Nanobody variants against a bacterial DUF309 domain-containing protein

The target was a bacterial DUF309 domain-containing protein: MHDEARMEDLFLRGLEAYHSGEYFDAHEHWEDLWSDYHFEDRRFIQGLIQMSVSFFHLQNKNLNGAKGLLRKCLEKFDDYSGVQRNIDVDSLKECLITIQKEYVKIDNSSNFNWDLIPELI

Starting nanobody: EVQLVESGGGLVQPGGSLTLSCAASGSTLRHFTAAWYRQAPGKKRELVAGISSTGNTDYADSVKGRFTISRDNAKNSVYLQMNSLRAEDTAVYYCAVQAGSWTDDEHWGQGTLVTVSS

Predicted complex (target, then binder):
């Protein structure tokens, strides 16, 4: 199997896991892509990893960890605009800024509004 | 703090060879991914070659078959062997390493100039 096929498979598996709410699994697939290969938009993939780890921390009642990772992923996505890997990055950044405000407003991860989590289409 | 020092750049004729070295201090590179990038005047920086912590390598199409990236964890170093050099390989070459995806543990050298000219 050529590296391009494995790279695409890892990306799509991460996407599938993300859309299923399996944020740890999403980060694992994207981490394999990021750590095993070098490619042009590696920083965008790092942003996706940090975003999924933010939501994973939230699932595990670690609101402070979630805040830190969300800030880091926004820094990565600032390098991009328009469509990246069929994802509307401008819309994604707006959604994540809304989530960041929600993180600040709530005292406890159990109060988080999970309807805020964006789809990556 | 990890610090990276590139060396081995210089002036070479077309068809010649150079070996670039990237020596790390401050921490072991054992768990880092590493890569060489280059930037010619007026162009954006581009990936030349990368090597994962487990030894998997990637190359830009323009250098495949001519360049070889390697690492020597005992010497805490990353190397780029450049053969069959061409004028279009003229650039400043940078070494970069990253330890983790969810931390911002990324480090860059100051660069070393490679000039390929008759």
């Amino acid at each position: 199997m050529h590296d391009e096929a494995r790279m695409e498979d890892l990306f799509l598996r991460g996407l599938e896991a993300y859309h299923s709410g399996e944020y740890f699994d999403a980060h694992e697939h994207w981490e394999d892509l990021w750590s095993d290969y070098h490619f042009e938009d590696r920083r965008f993939i790092q942003g996706l990893i940090q975003m999924s780890v933010s939501f994973f921390h939230l699932q595990n009642k670690n609101l402070n960890g979630a805040k830190g990772l969300l800030r880091k992923c926004l820094e990565k996505f600032d390098d991009y605009s328009g469509v990246q890997r069929n994802i509307d990055v401008d819309s994604l950044k707006e959604c994540l800024i809304t989530i960041q405000k929600e993180y600040v407003k709530i005292d406890n991860s159990s109060n988080f509004n999970w309807d805020l989590i964006p789809e990556l289409i | 703090e990890v610090q990276l020092v590139e060396s081995g750049g210089g002036l070479v004729q077309p068809g010649g060879s150079l070996t670039l070295s990237c020596a790390a201090s401050g921490s072991t590179l054992r768990h880092f991914t590493a890569a060489w990038y280059r930037q010619a005047p007026g162009k954006k920086r581009e990936l030349v070659a990368g090597i994962s912590s487990t030894g998997n390598t990637d190359y830009a199409d323009s250098v495949k078959g001519r360049f070889t990236i390697s690492r020597d964890n005992a010497k805490n170093s990353v190397y780029l062997q450049m053969n069959s050099l061409r004028a279009e390989d003229t650039a400043v070459y940078y070494c970069a390493v990253q330890a983790g995806s969810w931390t911002d543990d990324e480090h860059w050298g100051q660069g070393t100039l490679v000039t390929v000219s008759s």

All structures and binding effects here were predicted by a model, and experiments might show otherwise.

The first mutant combined binder replacements D58->G and S101->P. D58 in CDR2 had touched target Y37 and hydrogen-bonded to the H38 backbone, near the like-charged D3. S101 in CDR3 had hydrogen-bonded to target E31, Q46 and Q50 and rested against W34 and I49. The modelled interaction got weaker. No reliable pose emerged to show which replacement was responsible.

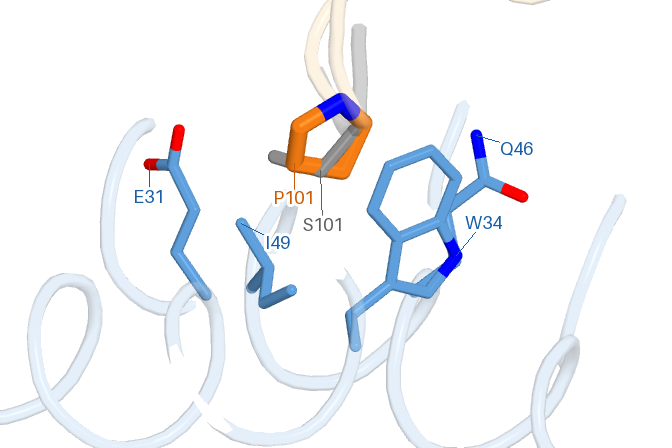
S101->P beside target E31, W34, Q46 and I49, with the old side chain gray, the new one orange and target residues blue. Dashes in these pictures mark polar contacts in a single prediction; the text counts only contacts that most of the models share.

T33->D and D58->Y changed the starting design's CDR1 threonine, which hydrogen-bonded to target R42, and the aspartate beside target Y37 and H38. This pair weakened the modelled interaction. The binder's placement was uncertain, so any salt bridge to R42 remained speculative.

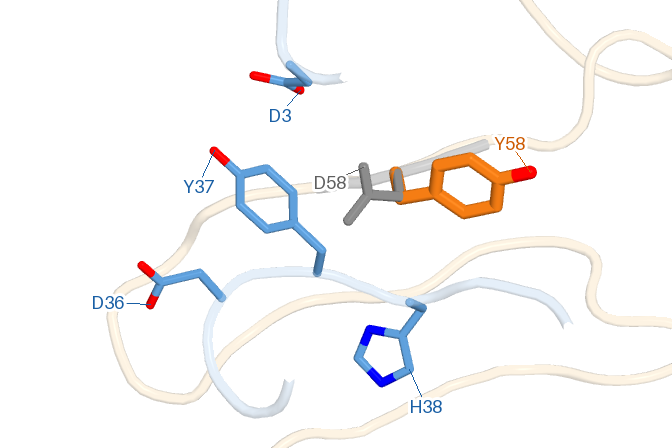
D58->Y laid onto the earlier pose, near target D3, D36, Y37 and H38.

S101->R and D104->N replaced the serine against target W34 and I49 and an aspartate that formed a salt bridge with target K76, near E75. The modelled interaction became much weaker, with no dependable pose. Crowding by arginine and loss of the salt bridge were both plausible causes.

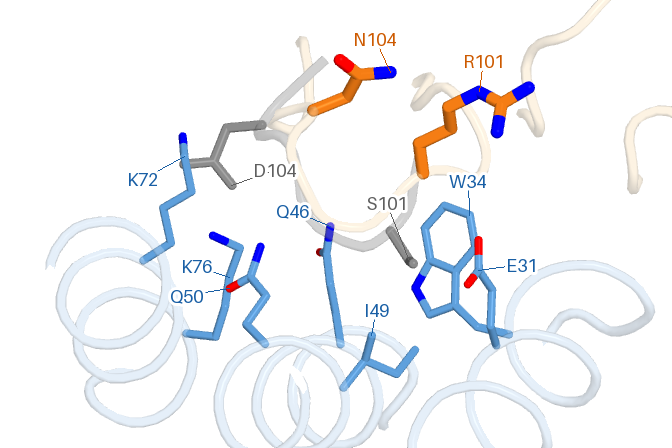
S101->R and D104->N with target E31, W34, I49, K72 and K76.

D58->S with S101->P altered the residues facing target Y37 and H38 and target E31, W34 and I49, respectively. The modelled interaction was weaker, and the starting design remained the current lead. The predicted complex was too uncertain to explain why.

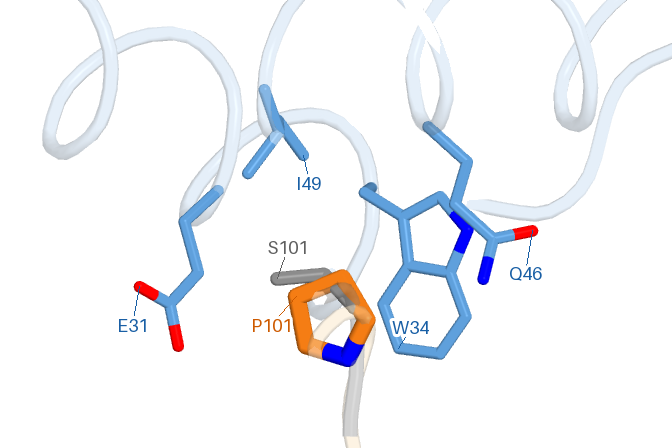
S101->P among target E31, W34, Q46 and I49.

S101->P was next paired with W102->L. The serine had hydrogen-bonded to target E31, and the tryptophan had leaned on target V53. The modelled interaction got much stronger, and this mutant became the current lead. P101 nestled against target E31, W34 and I49 and kept its backbone hydrogen bonds to Q46 and Q50. L102 still met target V53 and added a backbone hydrogen bond to K72. Proline's compact, nonpolar ring probably suited this patch. Its earlier setbacks may have reflected the loss of binder D58, or a need for leucine next door.

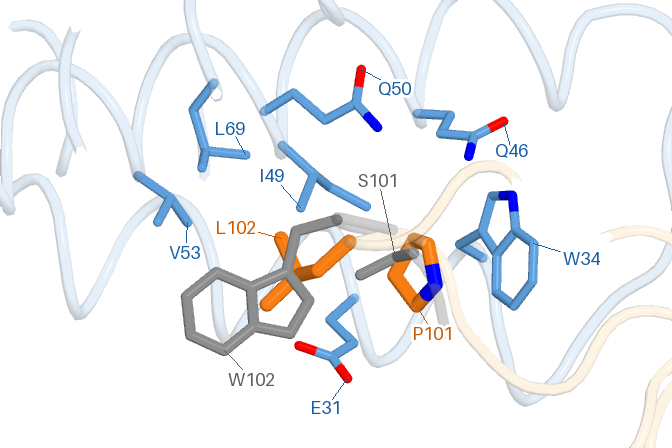
S101->P and W102->L with target E31, W34, I49, Q50 and V53.

G50->Y and D104->E were made on this lead. G50 had only grazed target H38, while D104 had paired with target K76, touched K72 and hydrogen-bonded to Q50. A weaker modelled interaction followed. Y50 gained hydrogen bonds to target R42 and the S35 backbone, and E104 kept the salt bridge but lost Q50 and K72. The longer acid may have fitted poorly, or the tyrosine may have displaced binder T33 and S52, which both lost contacts.

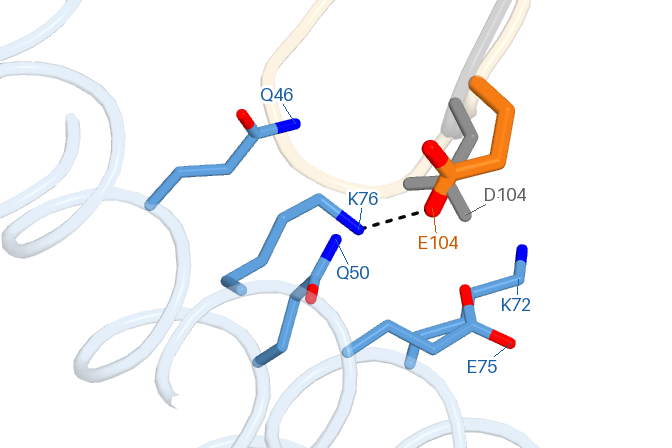
D104->E near target Q46, Q50, K72, E75 and K76.

A34->S and S52->H replaced an alanine that brushed target H38 and a serine that lay against target D36 and Y37, hydrogen-bonding to the D36 backbone. The modelled interaction weakened sharply. No trustworthy pose was found, though histidine may have been too bulky for so close an approach.

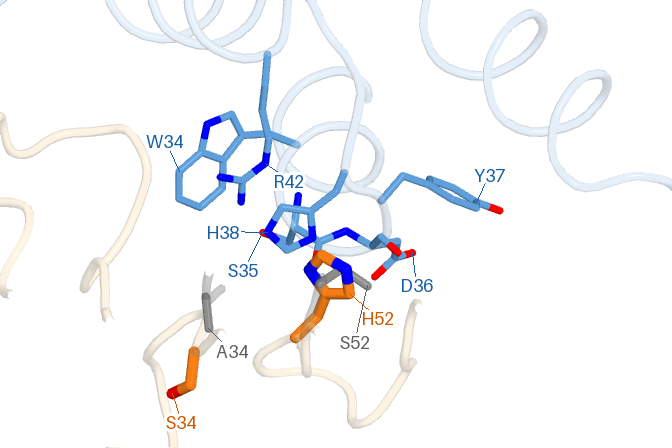
S52->H and A34->S with target S35, D36, Y37 and H38.

In the mutant with T54->A and N56->Y, both old residues had made hydrogen bonds: T54 to the target's D36 backbone, and N56 to its D3 and H38 backbone. The modelled interaction was essentially unchanged, and the current lead was kept. A54 scarcely reached the target, while Y56 lay against its D3, Y37 and H38. Either those bonds mattered little or the ring's packing offset their loss.

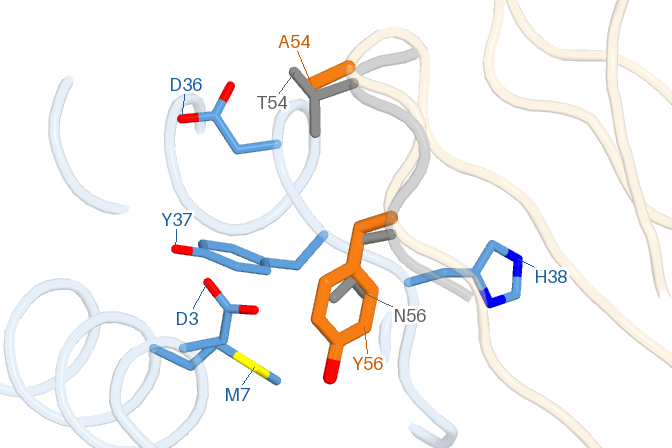
N56->Y and T54->A near target D3, D36, Y37 and H38.

S52->N and N56->T changed two residues that touched target Y37 and hydrogen-bonded to the backbone on either side of it. The modelled interaction came out much weaker, and the binder could not be placed reliably. A larger side chain at position 52 was again a suspect, although the threonine could have contributed.

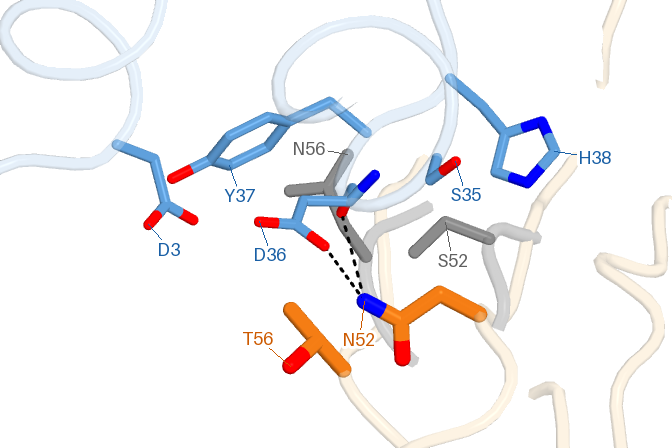
S52->N and N56->T beside target D3, D36, Y37 and H38.

S52->V and G100->V replaced the serine bonded to the target's D36 backbone and a glycine that skimmed target W34 and Q46. These made the modelled interaction weaker. V52 lay along target S35 to H38 without that hydrogen bond, binder S53 and T54 lost theirs to the same stretch, and V100 hardly met W34. The branched valine at 52 may have nudged CDR2 out of position.

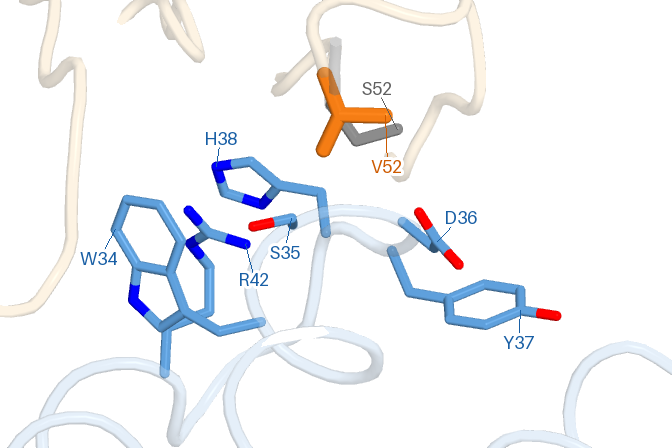
S52->V with target S35, D36, Y37 and H38.

F32->Y in CDR1 and A99->R in CDR3 changed residues with no lasting target contact. The modelled interaction grew stronger, and both were carried into the current lead. Neither new residue engaged the target steadily. Elsewhere, binder L47 gained packing with target F39 and binder N56 bonded to the target's D36 backbone, while binder T33 and S52 lost contacts. These shifts did not clearly explain the gain, which may have come from loop shape.

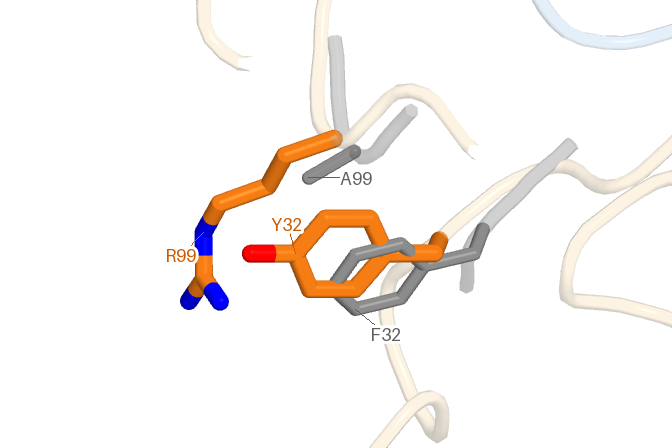
A99->R and F32->Y, with no target residue near enough to draw.

N56->R and Q98->N followed. N56 had bonded to the target's D36 backbone, and Q98 had touched target W34 and hydrogen-bonded to R42. The modelled interaction strengthened, making this mutant the current lead. R56 lay against target D36 and Y37, despite the nearby like charge of R6, and N98 kept only the W34 contact. Arginine may have suited the acidic D36, but the two replacements were not tested separately.

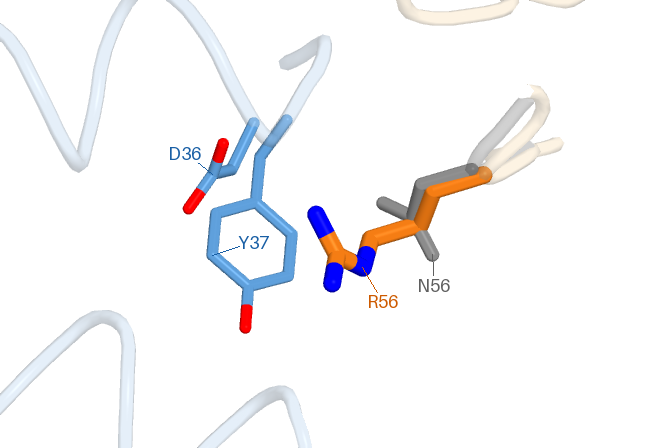
N56->R beside target D36 and Y37.

P101->Y and T103->W replaced the proline seated against target E31, W34 and I49 and a threonine at the fringe of target Q46 and K72. The result was a much weaker modelled interaction, with no settled pose. The large rings probably crowded CDR3 against the target's helices.

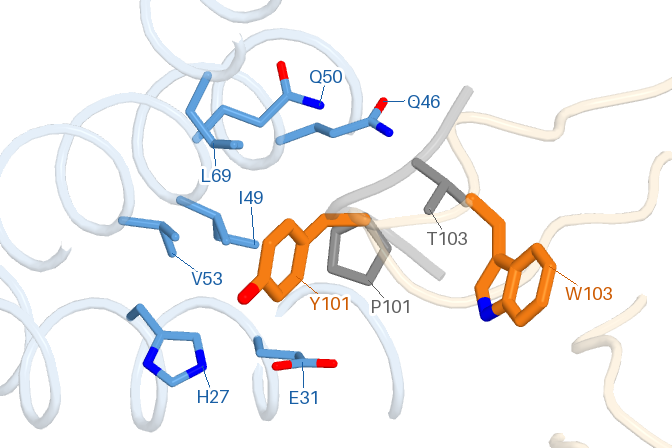
P101->Y and T103->W near target E31, Q46, I49, Q50 and V53.

R56->H and D58->Y changed the arginine on target D36 and Y37 and the aspartate that touched Y37 and bonded to the H38 backbone. The modelled interaction got far weaker. H56 reached only D36 and Y58 only H38. Losing both the Y37 packing and the hydrogen bond likely loosened the hold on this target loop.

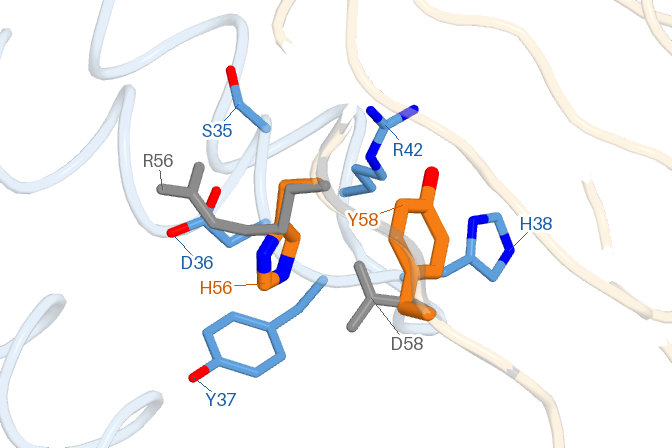
D58->Y and R56->H near target D36, Y37 and H38, with the old binder laid onto the new pose.

N98->L and P101->L replaced two residues resting on target W34, the proline also meeting E31 and I49. They left the modelled interaction much weaker and the pose unresolved. Like arginine and tyrosine, leucine may have been too large for position 101, though L98 could have shared the blame.

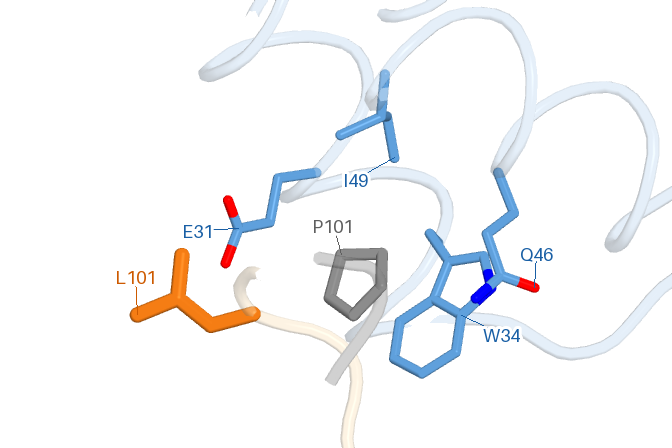
P101->L laid onto the earlier pose, with target E31, W34, Q46 and I49.

T33->H came with I51->S. T33 had touched target H38 and hydrogen-bonded to R42, whereas I51 had barely reached H38. The modelled interaction weakened. H33 lay against target W34 and S35 without the R42 bond, which binder N98 picked up, and binder A34 lost its bond to target H38. S51 stayed marginal. Histidine may have shifted CDR1, or removing the usually buried isoleucine may have loosened CDR2.

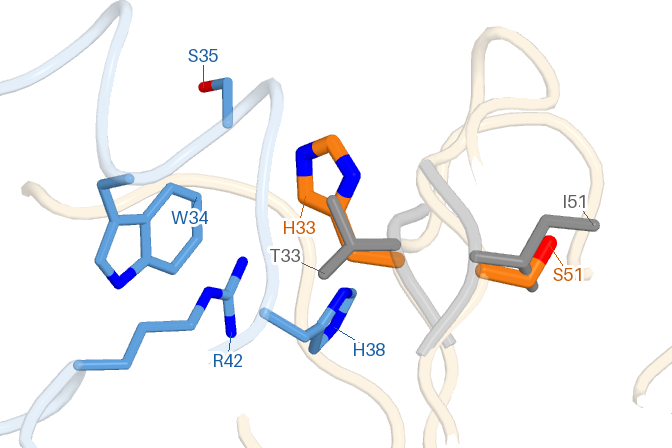
T33->H and I51->S with target W34, S35, H38 and R42.

A34->M and D58->N altered two hydrogen-bond partners of target H38, the alanine acting through its backbone. The modelled interaction became far weaker. M34 lost its bond, while N58 kept its own and still touched target Y37 but no longer packed against H38. Methionine's bulk may have unseated H38, though the contact changes were modest for so large an effect.

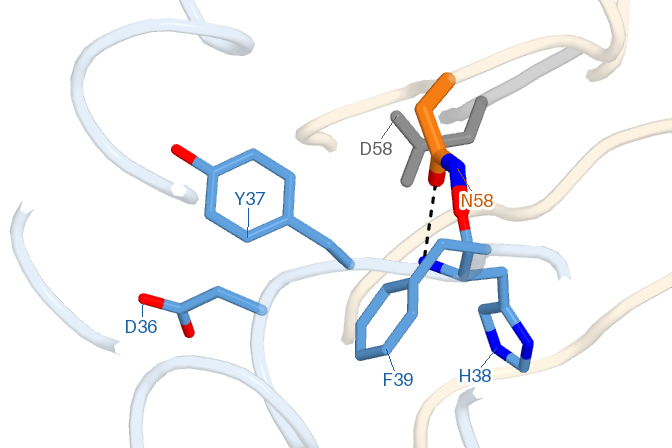
D58->N beside target D36, Y37, H38 and F39.

A34->S and S52->H were tried again on the current lead, where A34 bonded to target H38 and S52 touched target D36. The modelled interaction was much weaker. The binder shifted, neither new residue held a steady contact, and binder T33 lost target H38 and R42. This fitted the idea that a larger residue at 52 had no room in the original pose.

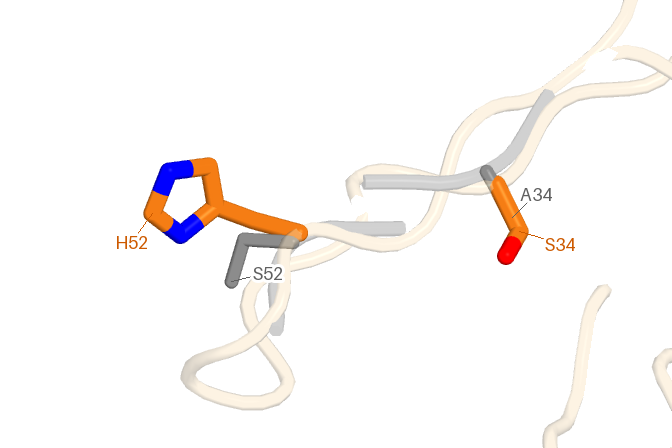
S52->H and A34->S, with the old binder laid onto the new pose and no target residue near enough to draw.

The best design carried F32->Y, N56->R, Q98->N, A99->R, S101->P and W102->L. Its interface was predicted with confidence, and its modelled interaction was much stronger than the starting design's.

Its sequence: EVQLVESGGGLVQPGGSLTLSCAASGSTLRHYTAAWYRQAPGKKRELVAGISSTGRTDYADSVKGRFTISRDNAKNSVYLQMNSLRAEDTAVYYCAVNRGPLTDDEHWGQGTLVTVSS

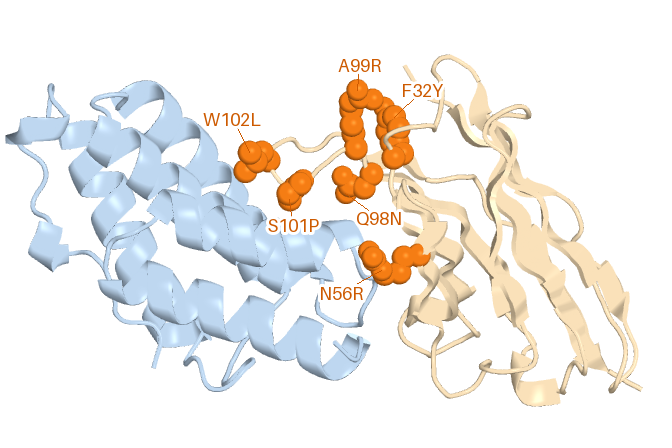
The whole final complex, with the target pale blue, the binder pale orange and side chains that differ from the start as orange spheres.

Against the target's helices, the predictions favored a compact CDR3: proline at binder 101 on target E31, W34 and I49, together with leucine at 102 on I49 and V53, their backbones bonding to Q46, Q50 and K72. Binder D104 supplied an acid for target K76, and binder N98 rested on W34. Around target D36 to R42, they favored small residues at binder T33, A34 and S52, with hydrophobic L47 on target H38 and F39, the long R56 along D36 and Y37, and D58 bonded to the H38 backbone.

The predictions disfavored mutants with bulky residues at binder 101, anything larger than serine at 52, or replacements of T33, A34, D58 or D104. Because every mutant carried two replacements, each single-position preference remained an inference.